The starting design is a nanobody directed at SrrA, a transcriptional regulatory protein from unclassified Lachnospiraceae.

Target sequence: MQPVTSSVLSFPGLEIKLYQRRVLRDGEDVPLTRLEYGTLAYLASSPGRVFTQEQIFEAVWDMDSDSCHSSVVNVIYNLRKKIEADSRNPMYIKTLLGVGYKFDMQSSGG

Starting nanobody: DVQLQESGGGLVQAGGSLRLSCAASGSVSRFLLMGWWRQAPGKEREFVARIFKGGSTALADSVKGRFTISIDSAENTLALQMNRLKPEDTAVYYCFADSRGLYWGQGTQVTVSS

Co-folded model of the target and the binder:
């Protein structure tokens, strides 16, 4: 069973508009950096799948232009602060200790 | 900046197949997201398929089971294999990519005759 296949990834309280690179939290724009947006979109493209830091880095970071940018850990930290109601108890982006990160929310078909 | 060039469009009978290709001015394997939209005459542009780096794909319900999206590393292209084409698949097909921003190709015409 595939989550809703569309140009928008829709979840309870969160929409990711892939063709505008825009994220809405409860209907309001959340400005994200390029790395934050890319990380969120990448994780949310496969809800429930665990990605290692290396996998996220390879998918989202551009070696030519991002070589001096924040780590995956820092990007996840800042992303949670922007989209989680309580970043200490996240509902979207979960850490699996020693493994990586996942987007842990079922799509709403929105 | 990224430049995208579609090819492979044309006229085909209903039930036939076409394979669209999209060449990019850089390596296609480096994009976060690539995909296809289409626009029929008098209609809004609509989503067809997308592929994320790492292989996660999605297709519109109207094309599932008939279309396949893939990265062709040997040709350095994004591909859309379109099988069992129907007249309602007639449209201009646009390639897009997300690489530090969104980029669109100029489109290639696909016409499916009944």
């Amino acid at each position: 069973m595939q989550p809703v296949t569309s140009s928008v990834l829709s979840f309870p309280g969160l929409e990711i508009k892939l063709y505008q690179r825009r994220v809405l939290r409860d209907g309001e724009d959340v400005p994200l950096t390029r790395l934050e947006y890319g990380t969120l979109a990448y994780l949310a493209s496969s809800p429930g799948r665990v990605f290692t830091q290396e996998q996220i880095f390879e998918a989202v970071w551009d070696m030519d232009s991002d070589s001096c940018h924040s780590s995956v850990v820092n990007v996840i930290y800042n992303l949670r602060k922007k989209i989680e109601a309580d970043s200490r108890n996240p509902m979207y982006i979960k850490t699996l200790l020693g493994v990586g990160y996942k987007f842990d929310m079922q799509s709403s078909g929105g | 900046d990224v430049q995208l060039q579609e090819s492979g469009g044309g006229l085909v009978q209903a039930g036939g197949s076409l394979r669209l290709s999209c060449a990019a001015s850089g390596s296609v394997s480096r994009f976060l997201l690539m995909g296809w939209w289409r626009q029929a005459p008098g209609k809004e542009r609509e989503f067809v398929a997308r592929i994320f780096k790492g292989g996660s794909t999605a297709l519109a319900d109207s094309v599932k089971g008939r279309f396949t999206i893939s990265i062709d590393s040997a040709e350095n292209t994004l591909a859309l294999q379109m099988n069992r084409l129907k007249p309602e698949d007639t449209a201009v097909y646009y390639c897009f990519a997300d690489s530090r921003g969104l980029y669109w190709g100029q489109g290639t015409q696909v016409t499916v005759s009944s």

The nanobody's CDR1 and CDR2 loops rest around target Tyr42, CDR3 reaches target Tyr19, Arg21 and Arg34, and framework residues Trp37 and Phe47 lie against target Ser7. Numbering runs sequentially along each chain. Every structure and binding effect here is computed rather than measured.

## Mutant 1

Binder Leu32 rests on target Gly38 and Tyr42, and binder Leu102 on target Tyr19 and Arg21. Would L32M + L102I make the binder better?

Prediction: Probably, yes. Met32 keeps both partners, Ile102 makes lighter contact, and binder Lys53 gains a backbone hydrogen bond to target Tyr42. Flexible methionine may fit the helix better, though neither substitution is tested alone. This mutant becomes the template, the design that further substitutions build on.

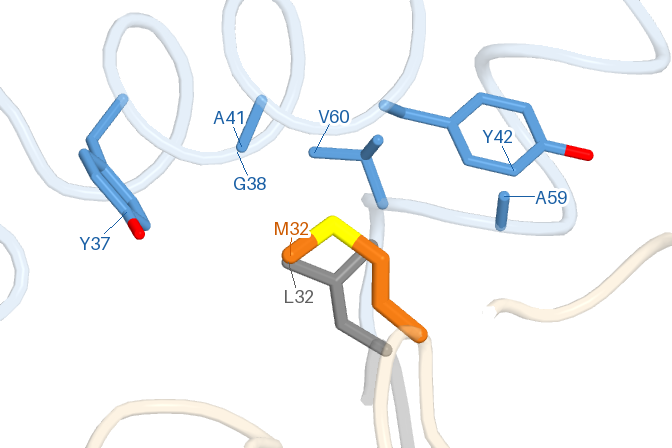
L32M beside target Gly38 and Tyr42, with the old side chain gray, the new one orange and the target blue. The close-ups each come from a single predicted structure, whose polar contacts are dashed; the text follows the consensus of the predictions, so the two can differ.

## Mutant 2

Binder Lys53 hydrogen-bonds to target Tyr42 and Glu58 and leans on Ala59, while the backbone of binder Leu59 bonds to target Ser6. Is K53S + L59F expected to bind more strongly or more weakly than the template?

Prediction: More weakly. Ser53 only grazes the target and Phe59 makes no lasting contact. The lost hydrogen bonds probably outweigh a new contact between binder Arg30 and target Met63.

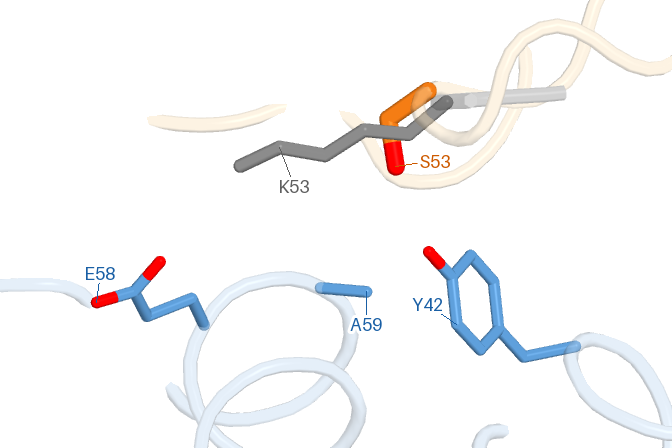
K53S with target Tyr42, Glu58 and Ala59.

## Mutant 3

Binder Leu59 bonds to target Ser6 through its backbone. Does L59T retain less predicted affinity than the template?

Prediction: No, it retains about the same. Thr59 merely brushes Ser6, and binder Ser56 stops packing against target Ser45, suggesting that these contacts contribute little. The template keeps leucine.

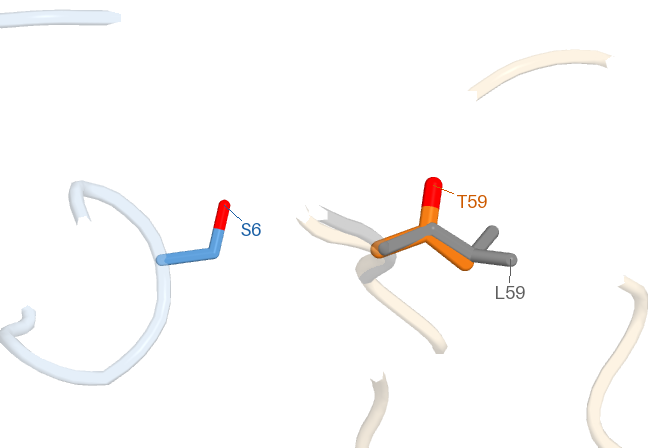
L59T beside target Ser6.

## Mutant 4

Binder Met32 lies against target Gly38 and Tyr42. Would M32I improve the binder?

Prediction: Probably not; it looks far worse. No reliable bound arrangement emerges. Leucine and methionine both fit here, so isoleucine's branch near the backbone may crowd the site.

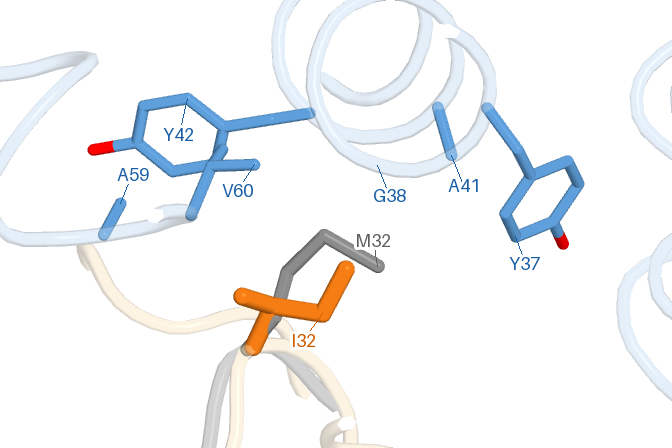
M32I near target Gly38 and Tyr42.

## Mutant 5

Binder Arg50 skims target Ser6, Leu9 and Leu18, and binder Leu59 bonds to that same serine. Should we expect R50K + L59M to be stronger or weaker than the template?

Prediction: Much weaker. The nanobody has no convincing placement. Since position 59 tolerates threonine, suspicion falls on R50K, but this pair cannot settle it.

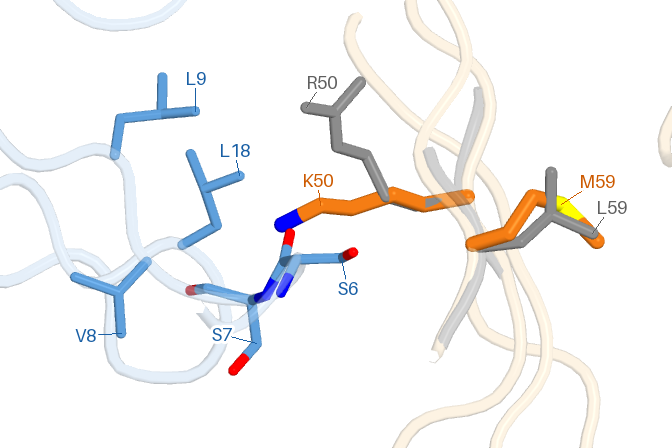
R50K + L59M in the template's pose, near target Ser6, Leu9 and Leu18.

## Mutant 6

Binder Phe52 nestles among target Leu18, Ala41, Tyr42 and Ser45. Binder Arg100 touches target Arg34 and forms a salt bridge with Asp62. Does F52I + R100I retain less predicted affinity?

Prediction: Yes, far less. No dependable complex forms. Losing either the aromatic ring or the salt bridge could be responsible.

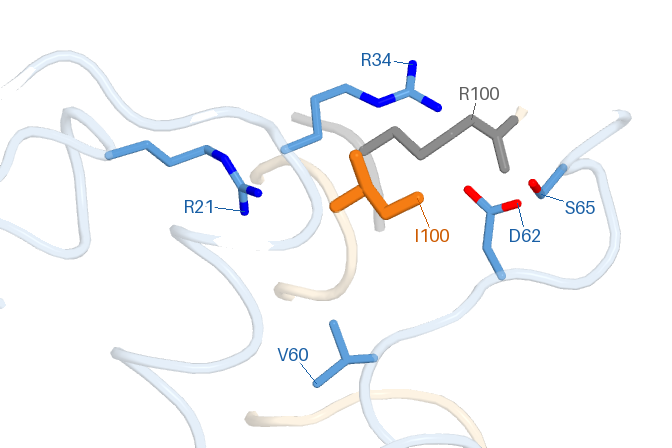
R100I with target Arg34 and Asp62.

## Mutant 7

Binder Arg50 makes only glancing contact with target Ser6, Leu9 and Leu18. Would R50K alone help?

Prediction: Probably not; it looks far worse. The charge is preserved, yet the binding mode becomes uncertain. Such sparse contacts do not explain this; perhaps arginine's guanidinium group supports the binder's own loops.

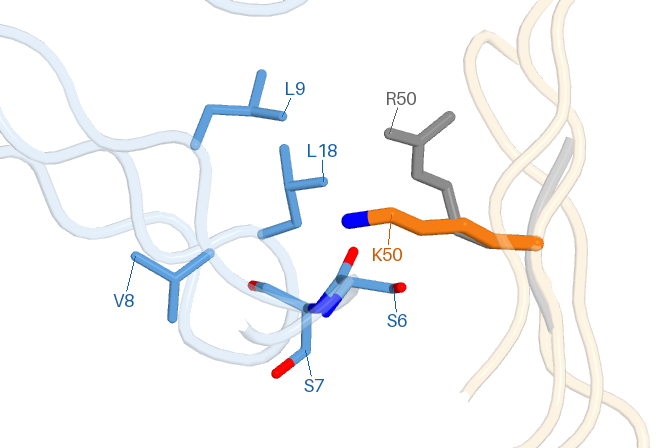
R50K in the template's pose, near target Ser6, Leu9 and Leu18.

## Mutant 8

Binder Asp98 forms a salt bridge with target Arg21, and binder Leu59 bonds to target Ser6. Is L59I + D98E a stronger or weaker binder in the model?

Prediction: Much weaker. The nanobody sits differently, with Glu98 meeting target Ser71 and Val72, and Ile59 disengaged. Glutamate may be too long for the original bridge, though its effect is not isolated.

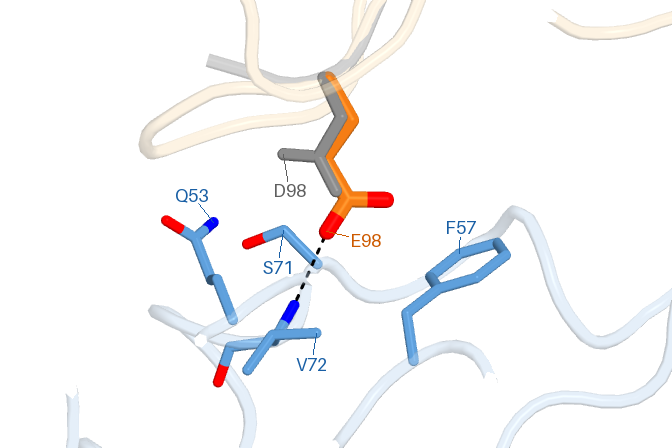
D98E with the template overlaid, near target Ser71 and Val72.

## Mutant 9

Binder Phe52 covers the patch around target Leu18 and Tyr42, while binder Leu59 meets target Ser6. Does F52L + L59S lose predicted affinity?

Prediction: Yes, a great deal. No trustworthy pose appears. Leucine may be a poor stand-in for a flat ring, although Ser59 could contribute.

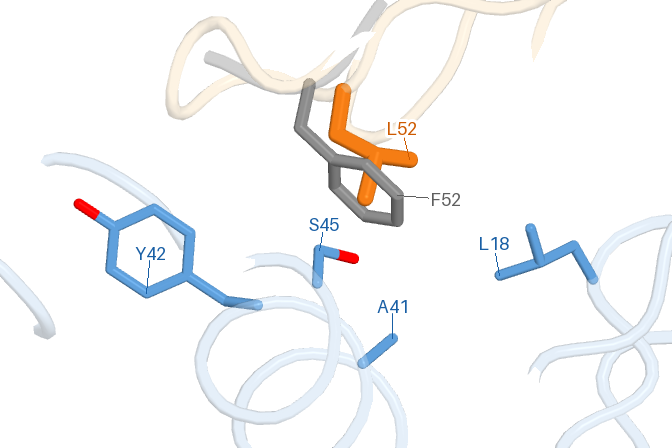
F52L among target Leu18, Ala41, Tyr42 and Ser45.

## Mutant 10

Binder Gly54 brushes target Tyr42 and Arg49, and binder Gly101 brushes target Arg21. Would G54R + G101F make the binder better?

Prediction: Probably not; it looks far worse. The pose changes, leaving Arg54 grazing target Glu54 and Phe101 without a stable partner. Either loop may need glycine's small size or backbone freedom.

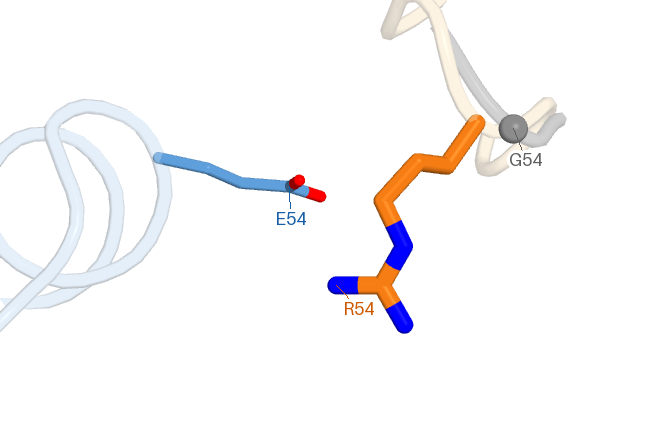
G54R with the template overlaid, near target Glu54.

## Mutant 11

Binder Asp98 pairs with target Arg21. Is D98K expected to be stronger or weaker than the template?

Prediction: Much weaker. The nanobody finds no well-defined position, probably because reversing the charge turns attraction to Arg21 into repulsion.

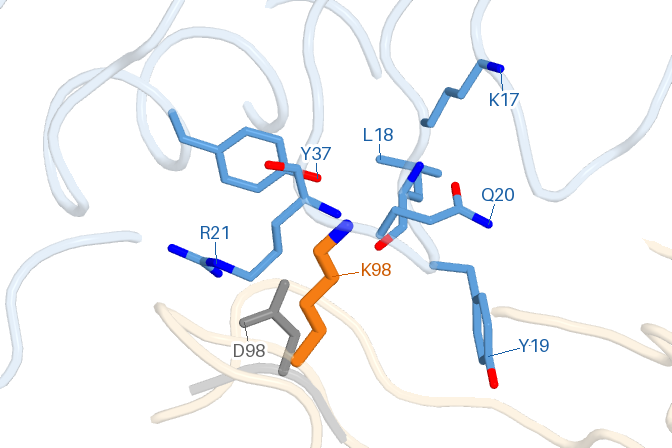
D98K in the template's pose, near target Tyr19 and Arg21.

## Mutant 12

Binder Arg30 and Asp98 form salt bridges with target Asp62 and Arg21, respectively. Does R30M + D98N retain less modelled affinity?

Prediction: Yes, far less. No credible complex results. Both replacements are neutral, so lost charge pairing is a likely cause, at either site or both.

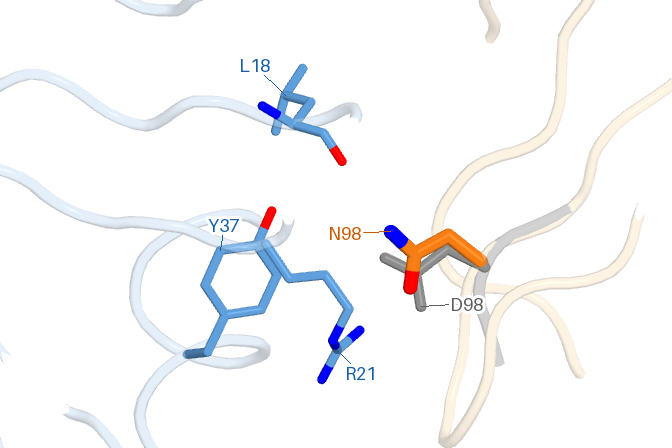
D98N in the template's pose, near target Arg21.

## Mutant 13

Binder Arg50 lightly touches target Ser6, Leu9 and Leu18, and binder Arg100 meets target Arg34 and Asp62. Would R50N + R100Y be an improvement?

Prediction: Probably not; it looks far worse. The placement is unreliable. Since even lysine fails at position 50, losing that arginine may suffice, leaving tyrosine's effect unknown.

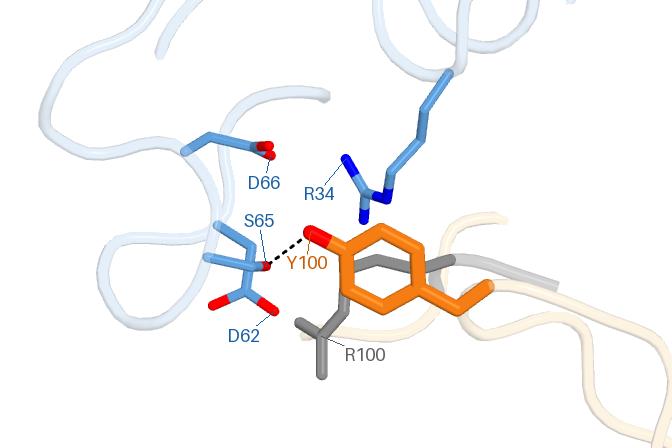
R100Y with target Arg34 and Asp62.

## Mutant 14

Binder Ser99 just reaches target Arg21 and Asp62. Is S99K predicted to be stronger or weaker than the template?

Prediction: Stronger. Lys99 hydrogen-bonds to the backbone of target Glu58, Ala59 and Trp61 and lies against Asp62. A target helix ends here, and its exposed carbonyls probably welcome a positive charge on a long side chain. This mutant becomes the template.

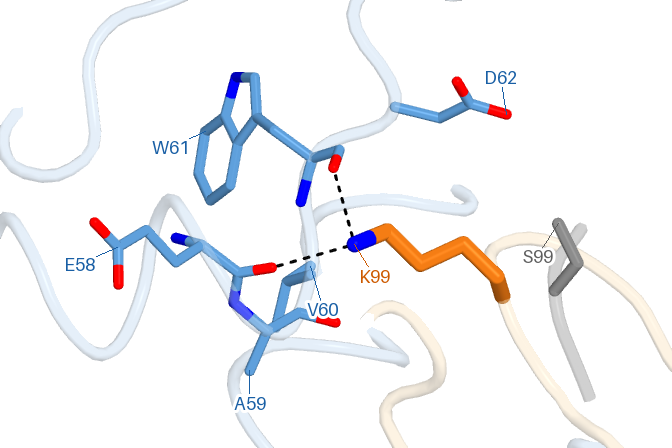
S99K with target Glu58, Ala59, Trp61 and Asp62.

## Mutant 15

Binder Phe96 has no consistent target contact. Binder Arg100 now touches target Asp62 and Ser65 and pairs with Asp66, but sits against the target's like-charged Arg34. Does F96P + R100I retain less predicted affinity?

Prediction: No, it holds more. Binder Pro96 and Leu33 settle against target Tyr19 as binder Trp104 leaves it, and binder Trp37 meets target Ser7. Ile100 keeps contact with target Arg34 and Asp62. Repacking and relief of repulsion may both help. Both substitutions enter the template.

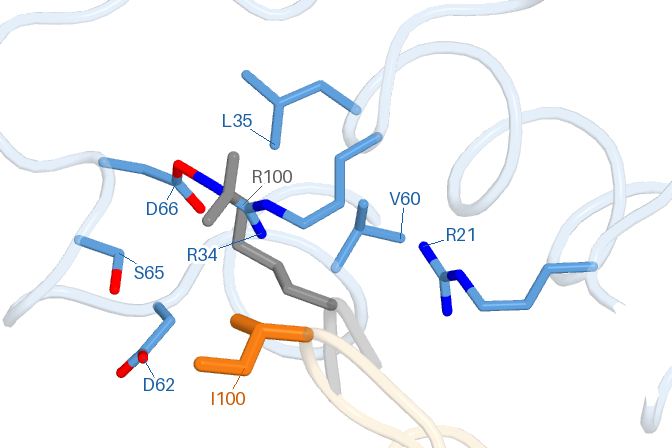
R100I near target Arg34, Asp62 and Asp66.

## Mutant 16

Binder Phe52 presses on target Leu18, Tyr42 and Ser45. Would F52V make the binder better?

Prediction: Probably not; it looks far worse. Val52 reaches only Ser45. Binder Lys53 and Ser56 lose their hydrogen bonds to target Tyr42 and Ser45, and Lys53 shifts its packing from target Glu58 to Tyr42. The ring apparently both fills this patch and positions its neighbors.

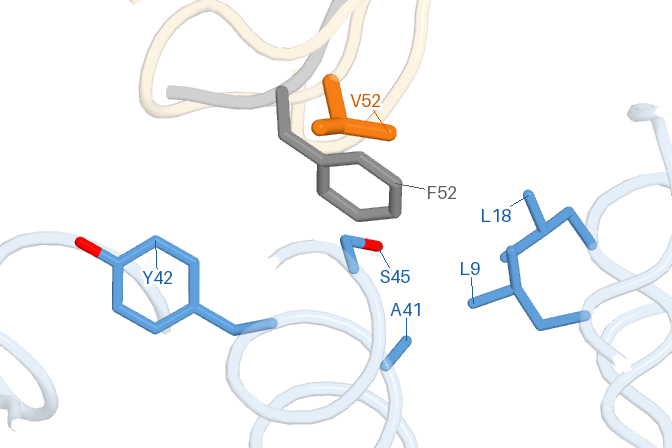
F52V among target Leu18, Tyr42 and Ser45.

## Mutant 17

Binder Ile100 rests on target Arg34 and Asp62. Should we expect I100H to be stronger or weaker than the template?

Prediction: Much weaker. No clear binding mode remains. Both arginine and isoleucine can occupy this position, so a rigid, polar ring may fit less well than their aliphatic carbons.

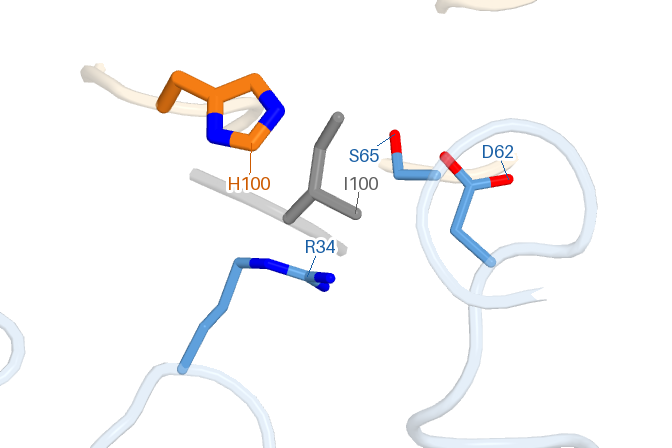
I100H in the template's pose, near target Arg34 and Asp62.

## What the target wants

The best design is mutant 15, which carries L32M + F96P + S99K + R100I + L102I and is predicted to be far better than the start.

Final nanobody: DVQLQESGGGLVQAGGSLRLSCAASGSVSRFMLMGWWRQAPGKEREFVARIFKGGSTALADSVKGRFTISIDSAENTLALQMNRLKPEDTAVYYCPADKIGIYWGQGTQVTVSS

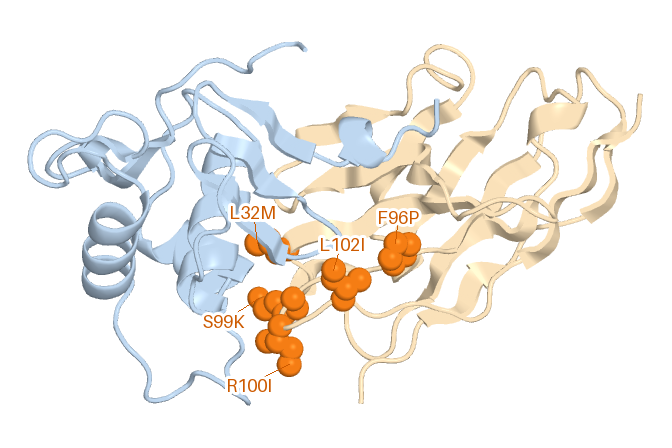
The final complex, with the target pale blue, the binder pale orange and the changed side chains as orange spheres.

The predictions favor a binder with an aromatic ring at 52 against target Leu18 and Tyr42, aspartate at 98 for target Arg21, and lysine at 99 reaching the backbone around target Ala59. They also favor methionine or leucine at 32 and retaining Arg50. Pro96 and Ile100 help as a pair, while binder Leu33, Trp37, Phe47 and Ile102 supply hydrophobic cover around target Tyr19.

They argue against shrinking binder position 52, placing isoleucine at 32 or histidine at 100, reversing the charge at 98, and enlarging Gly54 and Gly101 together. Even a conservative substitution at a residue with little target contact, such as R50K, can carry a large predicted cost.